# A nanobody against a putative Sporocytophaga lipoprotein

The target is a putative lipoprotein from Sporocytophaga, possibly a single domain of it: MACSKPEKKELSISDFETKIKSDMDYYSMVETFGKPSKDIGRGIHIYVYELKDSTKMLVGFTDKVLYAKQINRKEEIVKDLLVGN

The starting binder is a nanobody (VHH) of 122 residues: QVQLQESGGGLVQAGGSLRLSCAASGRTISTYIVGWFRQAPGKEREFVAAVNPSGGRTYNADSVKGRFTISRDNAKNTVSLQMNSLKPEDTAVYYCAAFGSTTSFKADKEYWGQGTQVTVSS

Folding the sequences together gives this model.
Amino acid sequence: MACSKPEKKELSISDFETKIKSDMDYYSMVETFGKPSKDIGRGIHIYVYELKDSTKMLVGFTDKVLYAKQINRKEEIVKDLLVGN
Amino acid sequence: QVQLQESGGGLVQAGGSLRLSCAASGRTISTYIVGWFRQAPGKEREFVAAVNPSGGRTYNADSVKGRFTISRDNAKNTVSLQMNSLKPEDTAVYYCAAFGSTTSFKADKEYWGQGTQVTVSS
Repeated sequence: MACSKPEKKELSISDFETKIKSDMDYYSMVETFGKPSKDIGRGIHIYVYELKDSTKMLVGFTDKVLYAKQINRKEEIVKDLLVGN
Repeated sequence: QVQLQESGGGLVQAGGSLRLSCAASGRTISTYIVGWFRQAPGKEREFVAAVNPSGGRTYNADSVKGRFTISRDNAKNTVSLQMNSLKPEDTAVYYCAAFGSTTSFKADKEYWGQGTQVTVSS
């Protein structure tokens, strides 16, 4: 059995719930979650991660994580991970 | 829709202090993350500080840590930036911005003010 190569990462909400921290920098985010599929921000970065349940994780980012929100296809918040400190 | 208006900018000597205010109208910003950004001539806009909806978590760029304090007053629908120990390199136009609306099917997820000039003389 050859050593496995990383496949396209499938991310779940649980991965973010357990690992996201407000003090992560970009390199830590990429190491933990992989590169985001796109950046939809205009003034800040808004990194988009596609989740395996067909929802999306939006991560608002500058040089720190400002927010991390799971949204459905209608762009409604399903979960907000950094609310309330 | 939210309208943001900054105030409190001006000319100040190095070592001095200023307090910027961001007033919101149109609707409450109590459910938004609000941040301050700045842009000096010929430079890219940079993040300065942000505060979460409750006011319990704040974020500061390393360049202003220990000198600038962001706070919010949801009852007055305002956000403030207390700037102490100002340096000439803090000279910039400062912008207030609100993020994180989730009720829109539209792409607009950010609201920005017009900016207020801060000039720090040496």

The site centers on target strands carrying Ile46, Leu66, Tyr67 and Lys69. Around them lie loops containing Ser22 and Asp23, Ile40 to Ile44, Thr62 to Lys64, and Lys74 to Ile77, along with the C-terminal tail. The nanobody meets this surface with its three CDR loops and with framework residues Phe37, Phe47 and Trp112. Numbering runs sequentially along each chain and follows no antibody scheme.

Every structure and binding effect described here is computed, not measured. Each step makes substitutions in the reference, the best design so far, and is compared with it.

## CDR3 and the edge of CDR2

Step 1 changes lysine 109 to serine in CDR3, where the lysine has no lasting contact with the target. The variant ranks level with the reference, which stays in place. Serine makes no lasting contact either, so the lost charge probably matters little here.

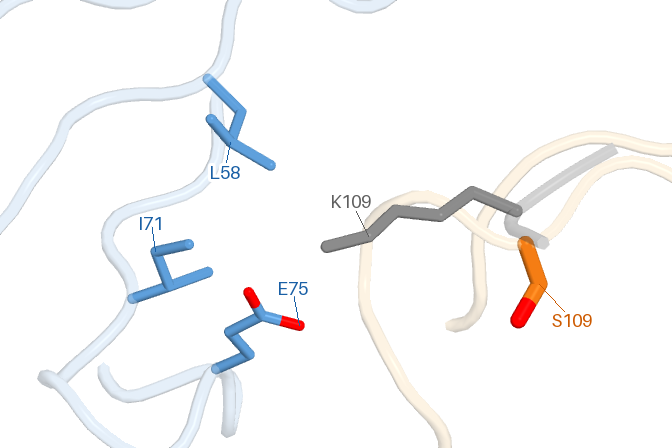
Lysine 109 to serine near target Leu58, Ile71 and Glu75, with the old side chain in gray, the new one in orange and target residues in blue. Dashes in these pictures mark polar contacts in a single prediction; the description keeps to bonds found in a majority of the models.

Step 2 combines threonine 102 to serine with phenylalanine 105 to tyrosine. Thr102 grazes the target's Lys69 and Ile77, and Phe105 grazes its Glu75. Predicted binding is essentially unchanged, and neither substitution is kept. Ser102 behaves like the threonine, while Tyr105 rests against target Ile40, Leu58, Ile71 and Glu75 and forms a backbone hydrogen bond with Glu75. These added contacts bring no evident advantage.

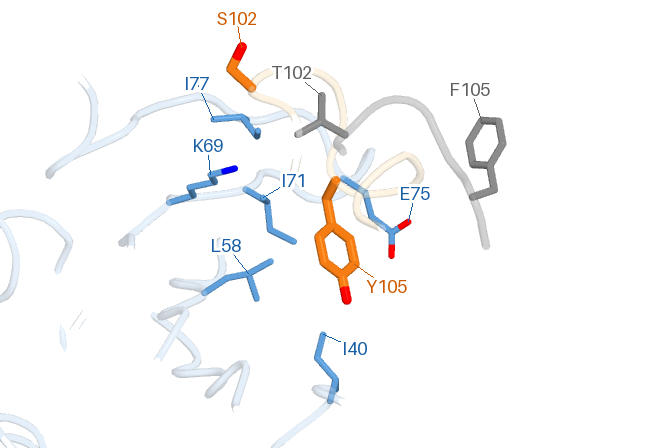
Phenylalanine 105 to tyrosine and threonine 102 to serine, with the old binder overlaid on the new pose, near target Ile40, Leu58, Lys69, Ile71, Glu75 and Ile77.

Step 3 changes glycine 100 to proline. The glycine's backbone donates or accepts a hydrogen bond with the target's Lys69. The variant is a poorer predicted binder and is dropped. It has no reliable placement on the target, so its contacts cannot be read. CDR3 may need the small size or backbone freedom of glycine at this point.

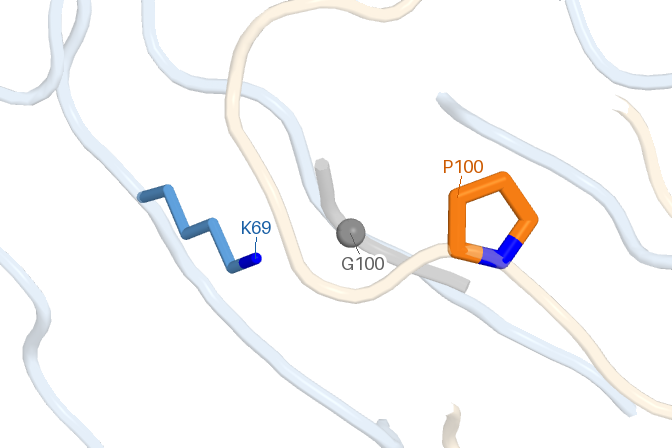
Glycine 100 to proline, shown with target Lys69.

Step 4 takes glycine 56 to histidine, at a CDR2 position with no persistent target contact. The two designs perform alike in silico, and the glycine stays. Histidine also finds no partner, which suggests it sits clear of the interface.

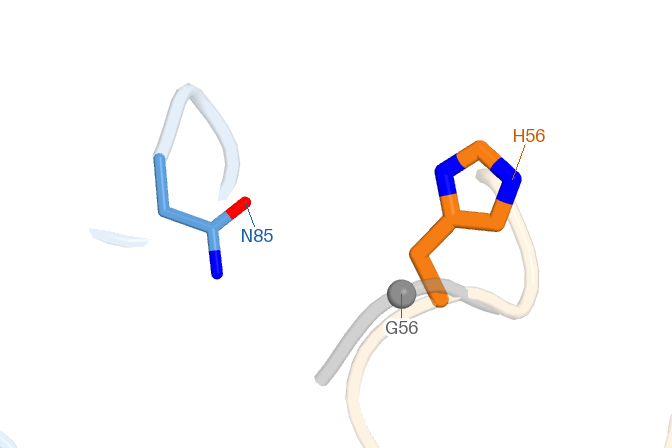
Glycine 56 to histidine, shown with target Asn85.

Step 5 pairs threonine 102 to proline with aspartate 108 to asparagine. The old residues only brush the target, Thr102 at Lys69 and Ile77 and Asp108 at Arg42. The ranking hardly moves, and the reference stands. Pro102 lightly touches target Ile77, and Asn108 target Ile46 and Tyr67. The binder's Phe105 gains contact with Ile46 and a backbone hydrogen bond to Glu75. This stretch of CDR3 seems able to rearrange at little cost.

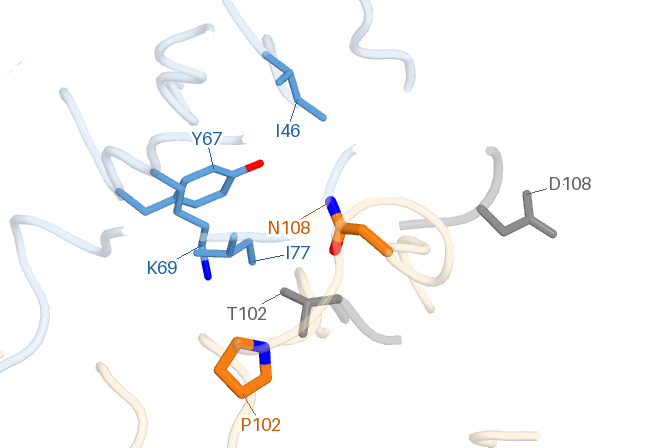
Threonine 102 to proline and aspartate 108 to asparagine, with the old binder overlaid on the new pose, near target Ile46, Tyr67, Lys69 and Ile77.

## CDR1 and CDR3 along the target's strands

Step 6 changes isoleucine 33 to phenylalanine in CDR1. The isoleucine lies against the target's Leu66 and Tyr67. This substitution is predicted to improve binding, and the variant becomes the reference. Phe33 rests on Tyr67, and the binder's Phe99 now reaches Leu66. The two rings probably cover this hydrophobic patch more completely than the earlier arrangement does.

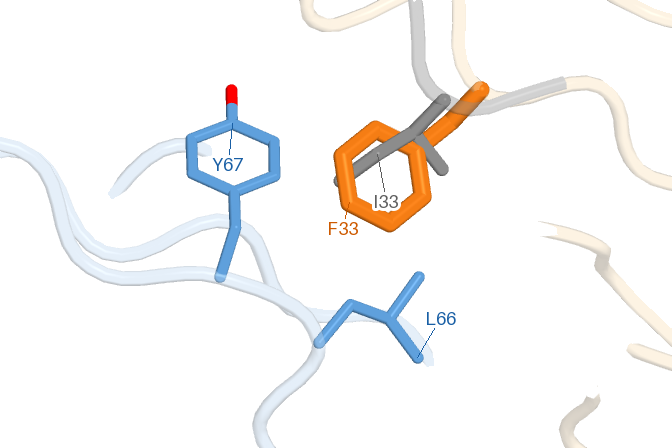
Isoleucine 33 to phenylalanine, shown with target Leu66 and Tyr67.

Step 7 makes three substitutions: arginine 57 to glutamate, phenylalanine 105 to threonine and aspartate 108 to glutamine. In the reference, Arg57 skims target Ser22, Phe105 lies on Glu75 and Glu76, and Asp108 skims Ile40, Arg42 and Ile46. The result ranks about the same and is not kept.

Glu57 still skims Ser22, Thr105 bonds backbone to backbone with target Ile77, and Gln108 has no stable contact. The binder's Thr102 gains target Val83, but hydrogen bonds from Gly100 to Lys69 and from Glu110 to the Arg42 and Gly43 backbone disappear. Gains and losses may cancel.

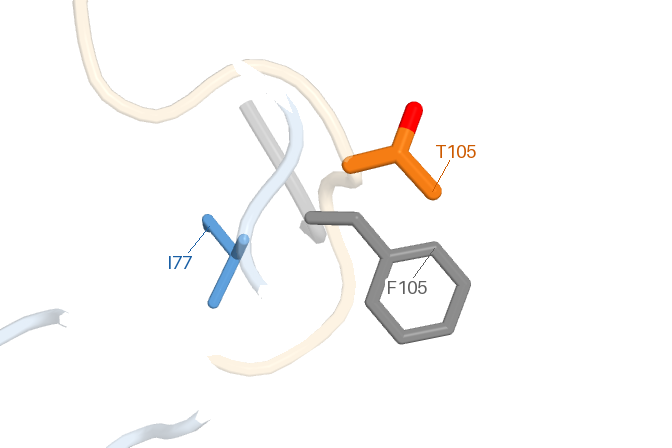
Phenylalanine 105 to threonine, with the old binder overlaid on the new pose, shown with target Ile77.

Step 8 changes phenylalanine 33 to alanine and glycine 100 to valine. Phe33 sits on the target's Tyr67, and Gly100 has its backbone bond to Lys69. The pair underperforms badly in silico and is discarded. No dependable complex emerges. Removing the ring and crowding position 100 are both plausible causes, and this step cannot separate them.

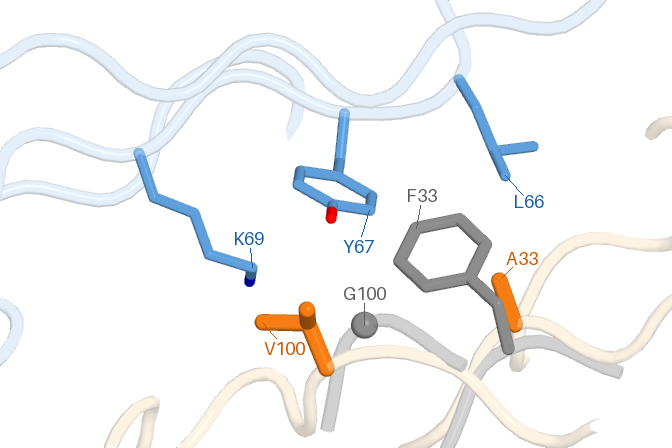
Glycine 100 to valine and phenylalanine 33 to alanine, shown with target Leu66, Tyr67 and Lys69.

Step 9 changes phenylalanine 99 to alanine and phenylalanine 105 to isoleucine. The first ring contacts target Ile44 and Leu66, the second Glu75 and Glu76. The variant ranks worse, so both rings stay. Ala99 only just reaches Ile44, Ile105 only just reaches Glu75, and the bond from Gly100 to target Lys69 is lost. Reduced hydrophobic burial is a likely cause. Position 99 is the stronger suspect, since step 7 tolerates losing the ring at 105.

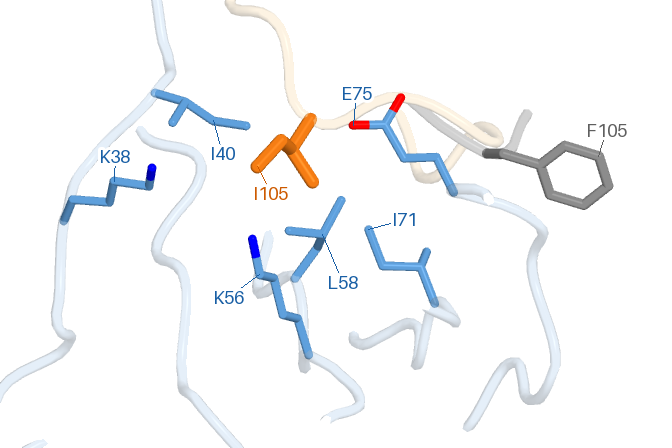
Phenylalanine 105 to isoleucine, with the old binder overlaid on the new pose, among target residues including Ile40, Leu58, Ile71 and Glu75.

Step 10 combines glycine 100 to alanine, serine 101 to aspartate and lysine 106 to leucine. Gly100 and Ser101 both hydrogen-bond through their backbones to target Lys69, while Lys106 grazes target Glu75. Together the substitutions are predicted to impair binding severely, and none is retained. The model finds no trustworthy pose. Disturbing the segment beside Lys69 could explain this, but no single substitution can be blamed.

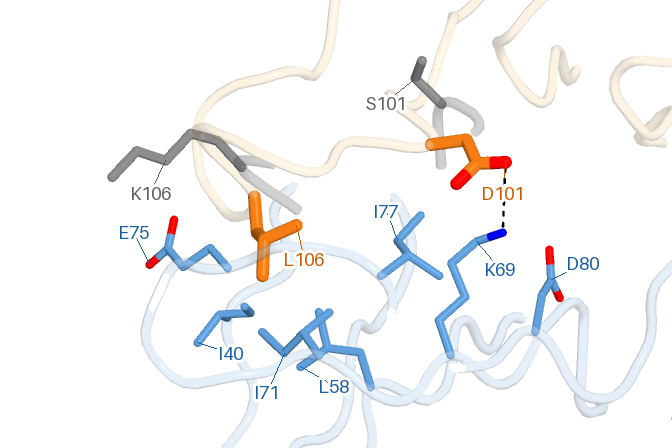
Serine 101 to aspartate and lysine 106 to leucine, among target residues including Lys69, Glu75, Ile77 and Asp80.

Step 11 changes phenylalanine 99 to tyrosine and lysine 106 to arginine. Phe99 covers the target's Ile44 and Leu66, and Lys106 is at the margin of its Glu75. This is a poorer predicted binder, and the reference holds. Tyr99 keeps both contacts and adds target Tyr67, and Arg106 forms a salt bridge with Glu75, but Ser101 loses its backbone bond to Lys69. Burying a hydroxyl in a nonpolar patch may carry a cost, and an exposed salt bridge often contributes little.

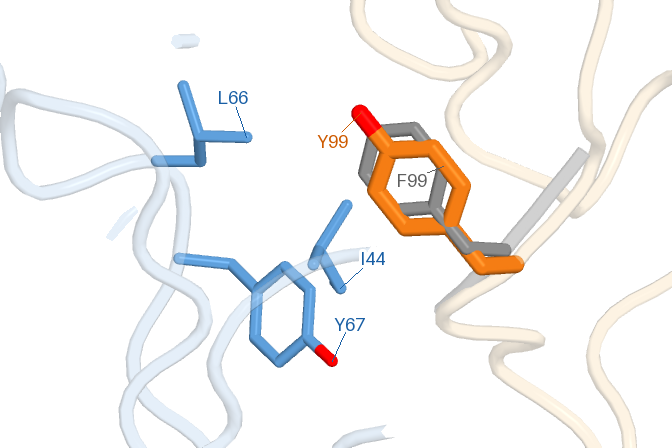
Phenylalanine 99 to tyrosine, shown with target Ile44, Leu66 and Tyr67.

## CDR2 and the flanking target loops

Step 12 joins asparagine 52 to tyrosine with phenylalanine 105 to tyrosine. Asn52 in CDR2 brushes target Gly84, and Phe105 lies on Glu75 and Glu76. The variant outperforms the reference by a wide margin in silico and replaces it.

Tyr52 rests on target Asn85, and Tyr105 forms a backbone hydrogen bond with Ile77. Elsewhere in the binder, Arg57 bonds to the Asn85 backbone, Tyr59 reaches Lys64 and Glu110 reaches Ile46, although Gly100 loses its bond to Lys69. The larger residue at 52 may help seat CDR2 against the target's tail. Tyr105 brings no gain in step 2, which points toward Tyr52, but the backgrounds differ and neither is tested alone.

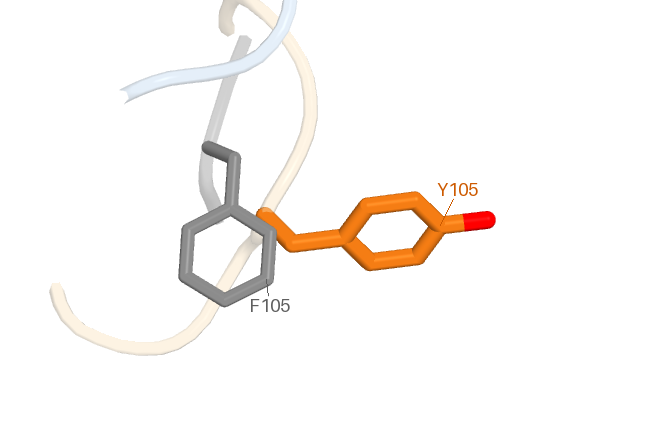
Phenylalanine 105 to tyrosine, with the old binder overlaid on the new pose and no target residue near enough to draw.

Step 13 changes tyrosine 59 to lysine, threonine 103 to valine and glutamate 110 to glutamine. Tyr59 hydrogen-bonds to target Thr62 and Asp63 and touches Asp63, Lys64 and Leu66. Thr103 has no regular contact. Glu110 lies along target Gly41, Arg42, Ile44 and Ile46, bonding to the backbone from Arg42 to Ile44. The combination is a better predicted binder, and all three substitutions carry forward.

The pose shifts. Lys59 forms a salt bridge with target Asp23, which Arg57 gives up, and still touches Leu66. Val103 grazes Ile77, and Gln110 keeps hydrogen bonds to the Arg42 and Ile44 backbone. Tyr52 now reaches target Leu66, Phe47 reaches Asp63, and Arg57 bonds to the backbone of Leu82 instead of Asn85. Tyr105 loses its bond to Ile77. Lysine plausibly suits this spot because it offers both a charged tip and a nonpolar stem, though the gain belongs to the trio.

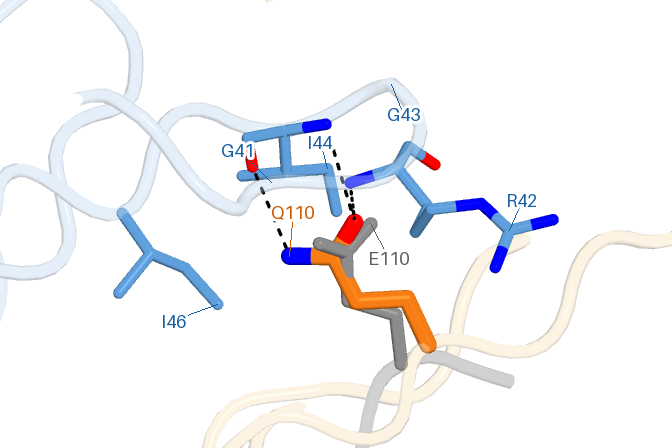
Glutamate 110 to glutamine, shown with target Gly41, Arg42, Gly43, Ile44 and Ile46.

Step 14 changes lysine 59 to tyrosine, the starting residue. The lysine pairs with target Asp23 and leans on Leu66. The variant ranks far worse, so Lys59 remains. Tyr59 keeps Leu66 and hydrogen-bonds to target Ser22, but cannot form the salt bridge. The contacts of Tyr52 with Leu66, Arg57 with Leu82 and Phe99 with Tyr67 also vanish. This isolates Lys59 as important in the current design, probably because it holds its neighbors in position as well as pairing with Asp23.

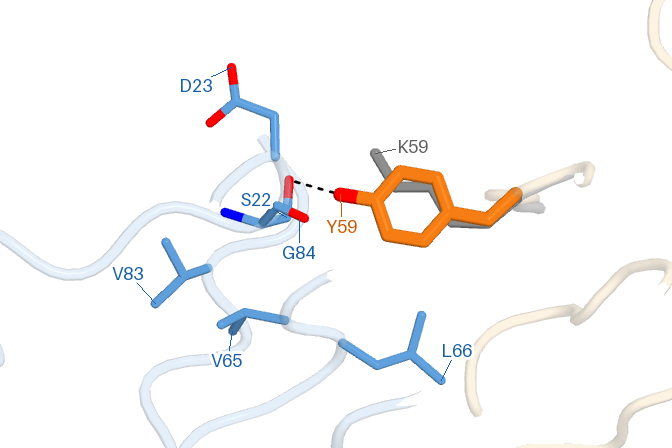
Lysine 59 to tyrosine, among target residues including Ser22, Asp23 and Leu66.

## Both loops across the site

Step 15 changes serine 101 to aspartate. The serine's backbone hydrogen-bonds to target Lys69. Predicted binding is strongly impaired, and the serine stays. Asp101 preserves that bond, but Ser104 loses its hold on target Glu76 and Ile77, and Arg57 loses Leu82. A neighboring lysine is evidently no guarantee that an acid will fit. The carboxylate may be costly to bury, or unwelcome near the target's acidic residues, which would also fit step 10.

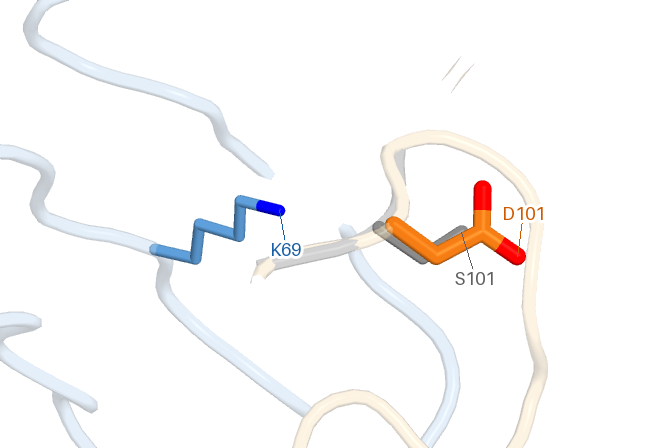
Serine 101 to aspartate, shown with target Lys69.

Step 16 pairs tyrosine 52 to leucine with glycine 100 to tyrosine. Tyr52 contacts target Leu66, and Gly100 again has its backbone bond to Lys69. The design is a much poorer predicted binder and is set aside. Its position on the target is unresolved, as with every replacement of Gly100 so far. Lack of room at 100 is a reasonable inference, although Leu52 may contribute.

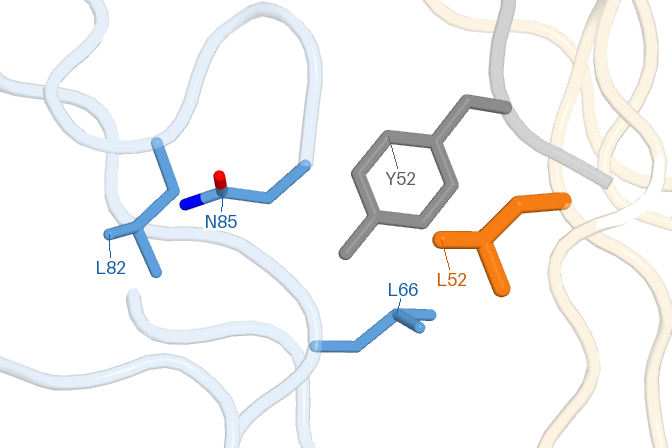
Tyrosine 52 to leucine, shown with target Leu66, Leu82 and Asn85.

Step 17 changes serine 104 to threonine. The serine sits against target Glu76 and hydrogen-bonds to the backbone of Ile77. The variant falls far below the reference in the ranking and is not kept. Thr104 only brushes Ile77, the binder's Tyr105 loses its contact and backbone bond with Glu75, and Arg57 moves from target Leu82 to Asn85. The added methyl group probably prevents this turn of CDR3 from fitting closely against the target loop.

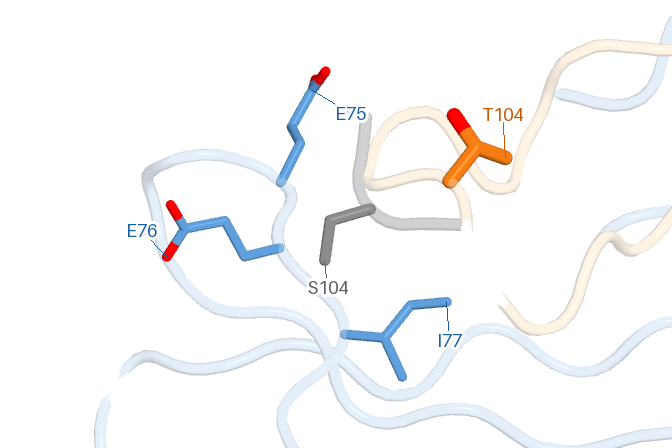
Serine 104 to threonine, shown with target Glu75, Glu76 and Ile77.

Step 18 combines tyrosine 52 to leucine with alanine 97 to tyrosine. Tyr52 lies on target Leu66, and Ala97, at the base of CDR3, is just within reach of Ile44. In silico the pair underperforms heavily, and the reference is unchanged. No credible pose is obtained. Leucine may cover too little of the target, or a ring at 97 may crowd the loop's base. Both Leu52 variants carry a second substitution, so its own effect is uncertain.

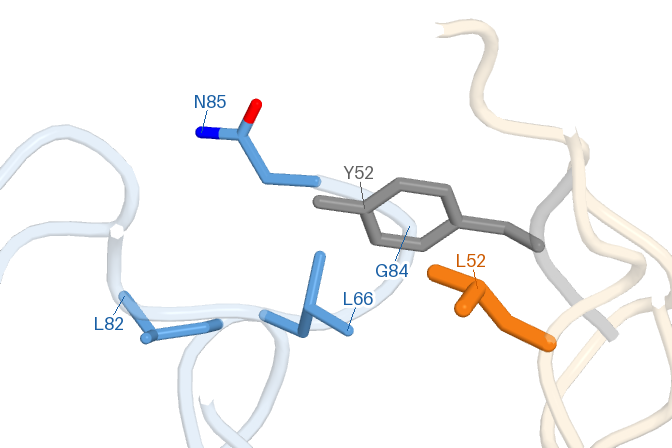
Tyrosine 52 to leucine, shown with target Leu66, Leu82, Gly84 and Asn85.

Step 19 changes serine 54 to asparagine, lysine 59 to tyrosine and glutamine 110 to phenylalanine. Ser54 makes no lasting contact, Lys59 engages target Asp23 and Leu66, and Gln110 lies along Gly41, Arg42 and Ile44, bonding to their loop's backbone. The set is predicted to impair binding greatly and is dropped.

The pose moves. Asn54 stays free, Tyr59 turns toward target Thr62, Asp63 and Lys64, and Phe110 touches Arg42 and Ile44 without hydrogen bonds. Phe37, Phe47 and Tyr52 lose target Thr62, Asp63 and Leu66, respectively. Step 14 suggests that losing Lys59 could suffice, so the cost of Phe110 is unknown.

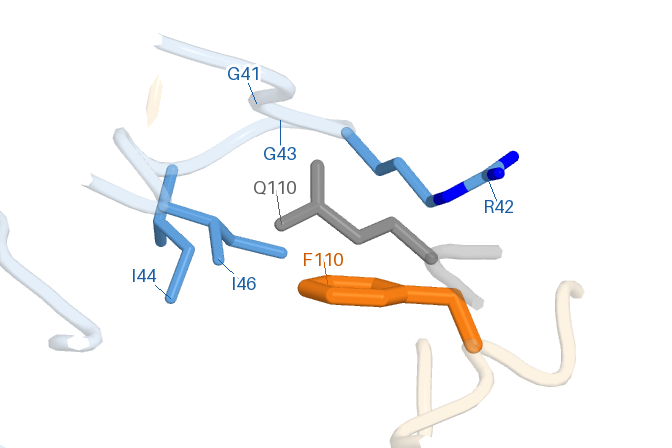
Glutamine 110 to phenylalanine, shown with target Gly41, Arg42, Gly43, Ile44 and Ile46.

## The assembled interface

The best design overall is the one from step 13: QVQLQESGGGLVQAGGSLRLSCAASGRTISTYFVGWFRQAPGKEREFVAAVYPSGGRTKNADSVKGRFTISRDNAKNTVSLQMNSLKPEDTAVYYCAAFGSTVSYKADKQYWGQGTQVTVSS

It differs from the start by Phe33, Tyr52, Lys59, Val103, Tyr105 and Gln110. It is a far better predicted binder, and its interface is modelled with confidence.

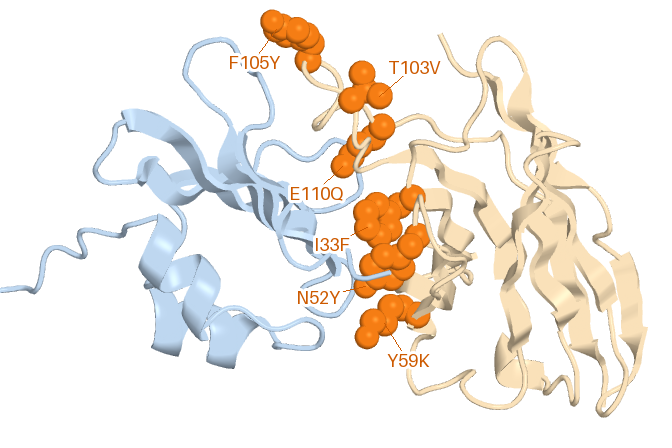
The whole final complex, with the target in pale blue, the binder in pale orange and side chains that differ from the start as orange spheres.

The predictions favor aromatic cover over the target's Ile44, Leu66 and Tyr67, supplied by binder Phe33, Tyr52 and Phe99, with framework Phe37, Phe47 and Trp112 around it. Of these, only Phe33 is supported by a substitution made alone. At one edge they favor lysine at 59, reaching across target Leu66 to Asp23. At another, Gln110 offers a polar side chain to the exposed backbone of target Arg42 and Ile44.

Along target Lys69 and the Glu75 to Ile77 loop, the predictions favor small binder residues: glycine at 100 and serines at 101 and 104. They argue against replacing Gly100, placing aspartate at 101, adding a methyl branch at 104 or returning tyrosine to 59, and more tentatively against changing Phe99 or shrinking Tyr52. Positions 56, 102, 108 and 109 appear tolerant in the backgrounds tried. Extra contacts alone are a poor guide, since the favored designs seem to add hydrophobic cover and a well-placed charge while preserving the close fit of CDR3.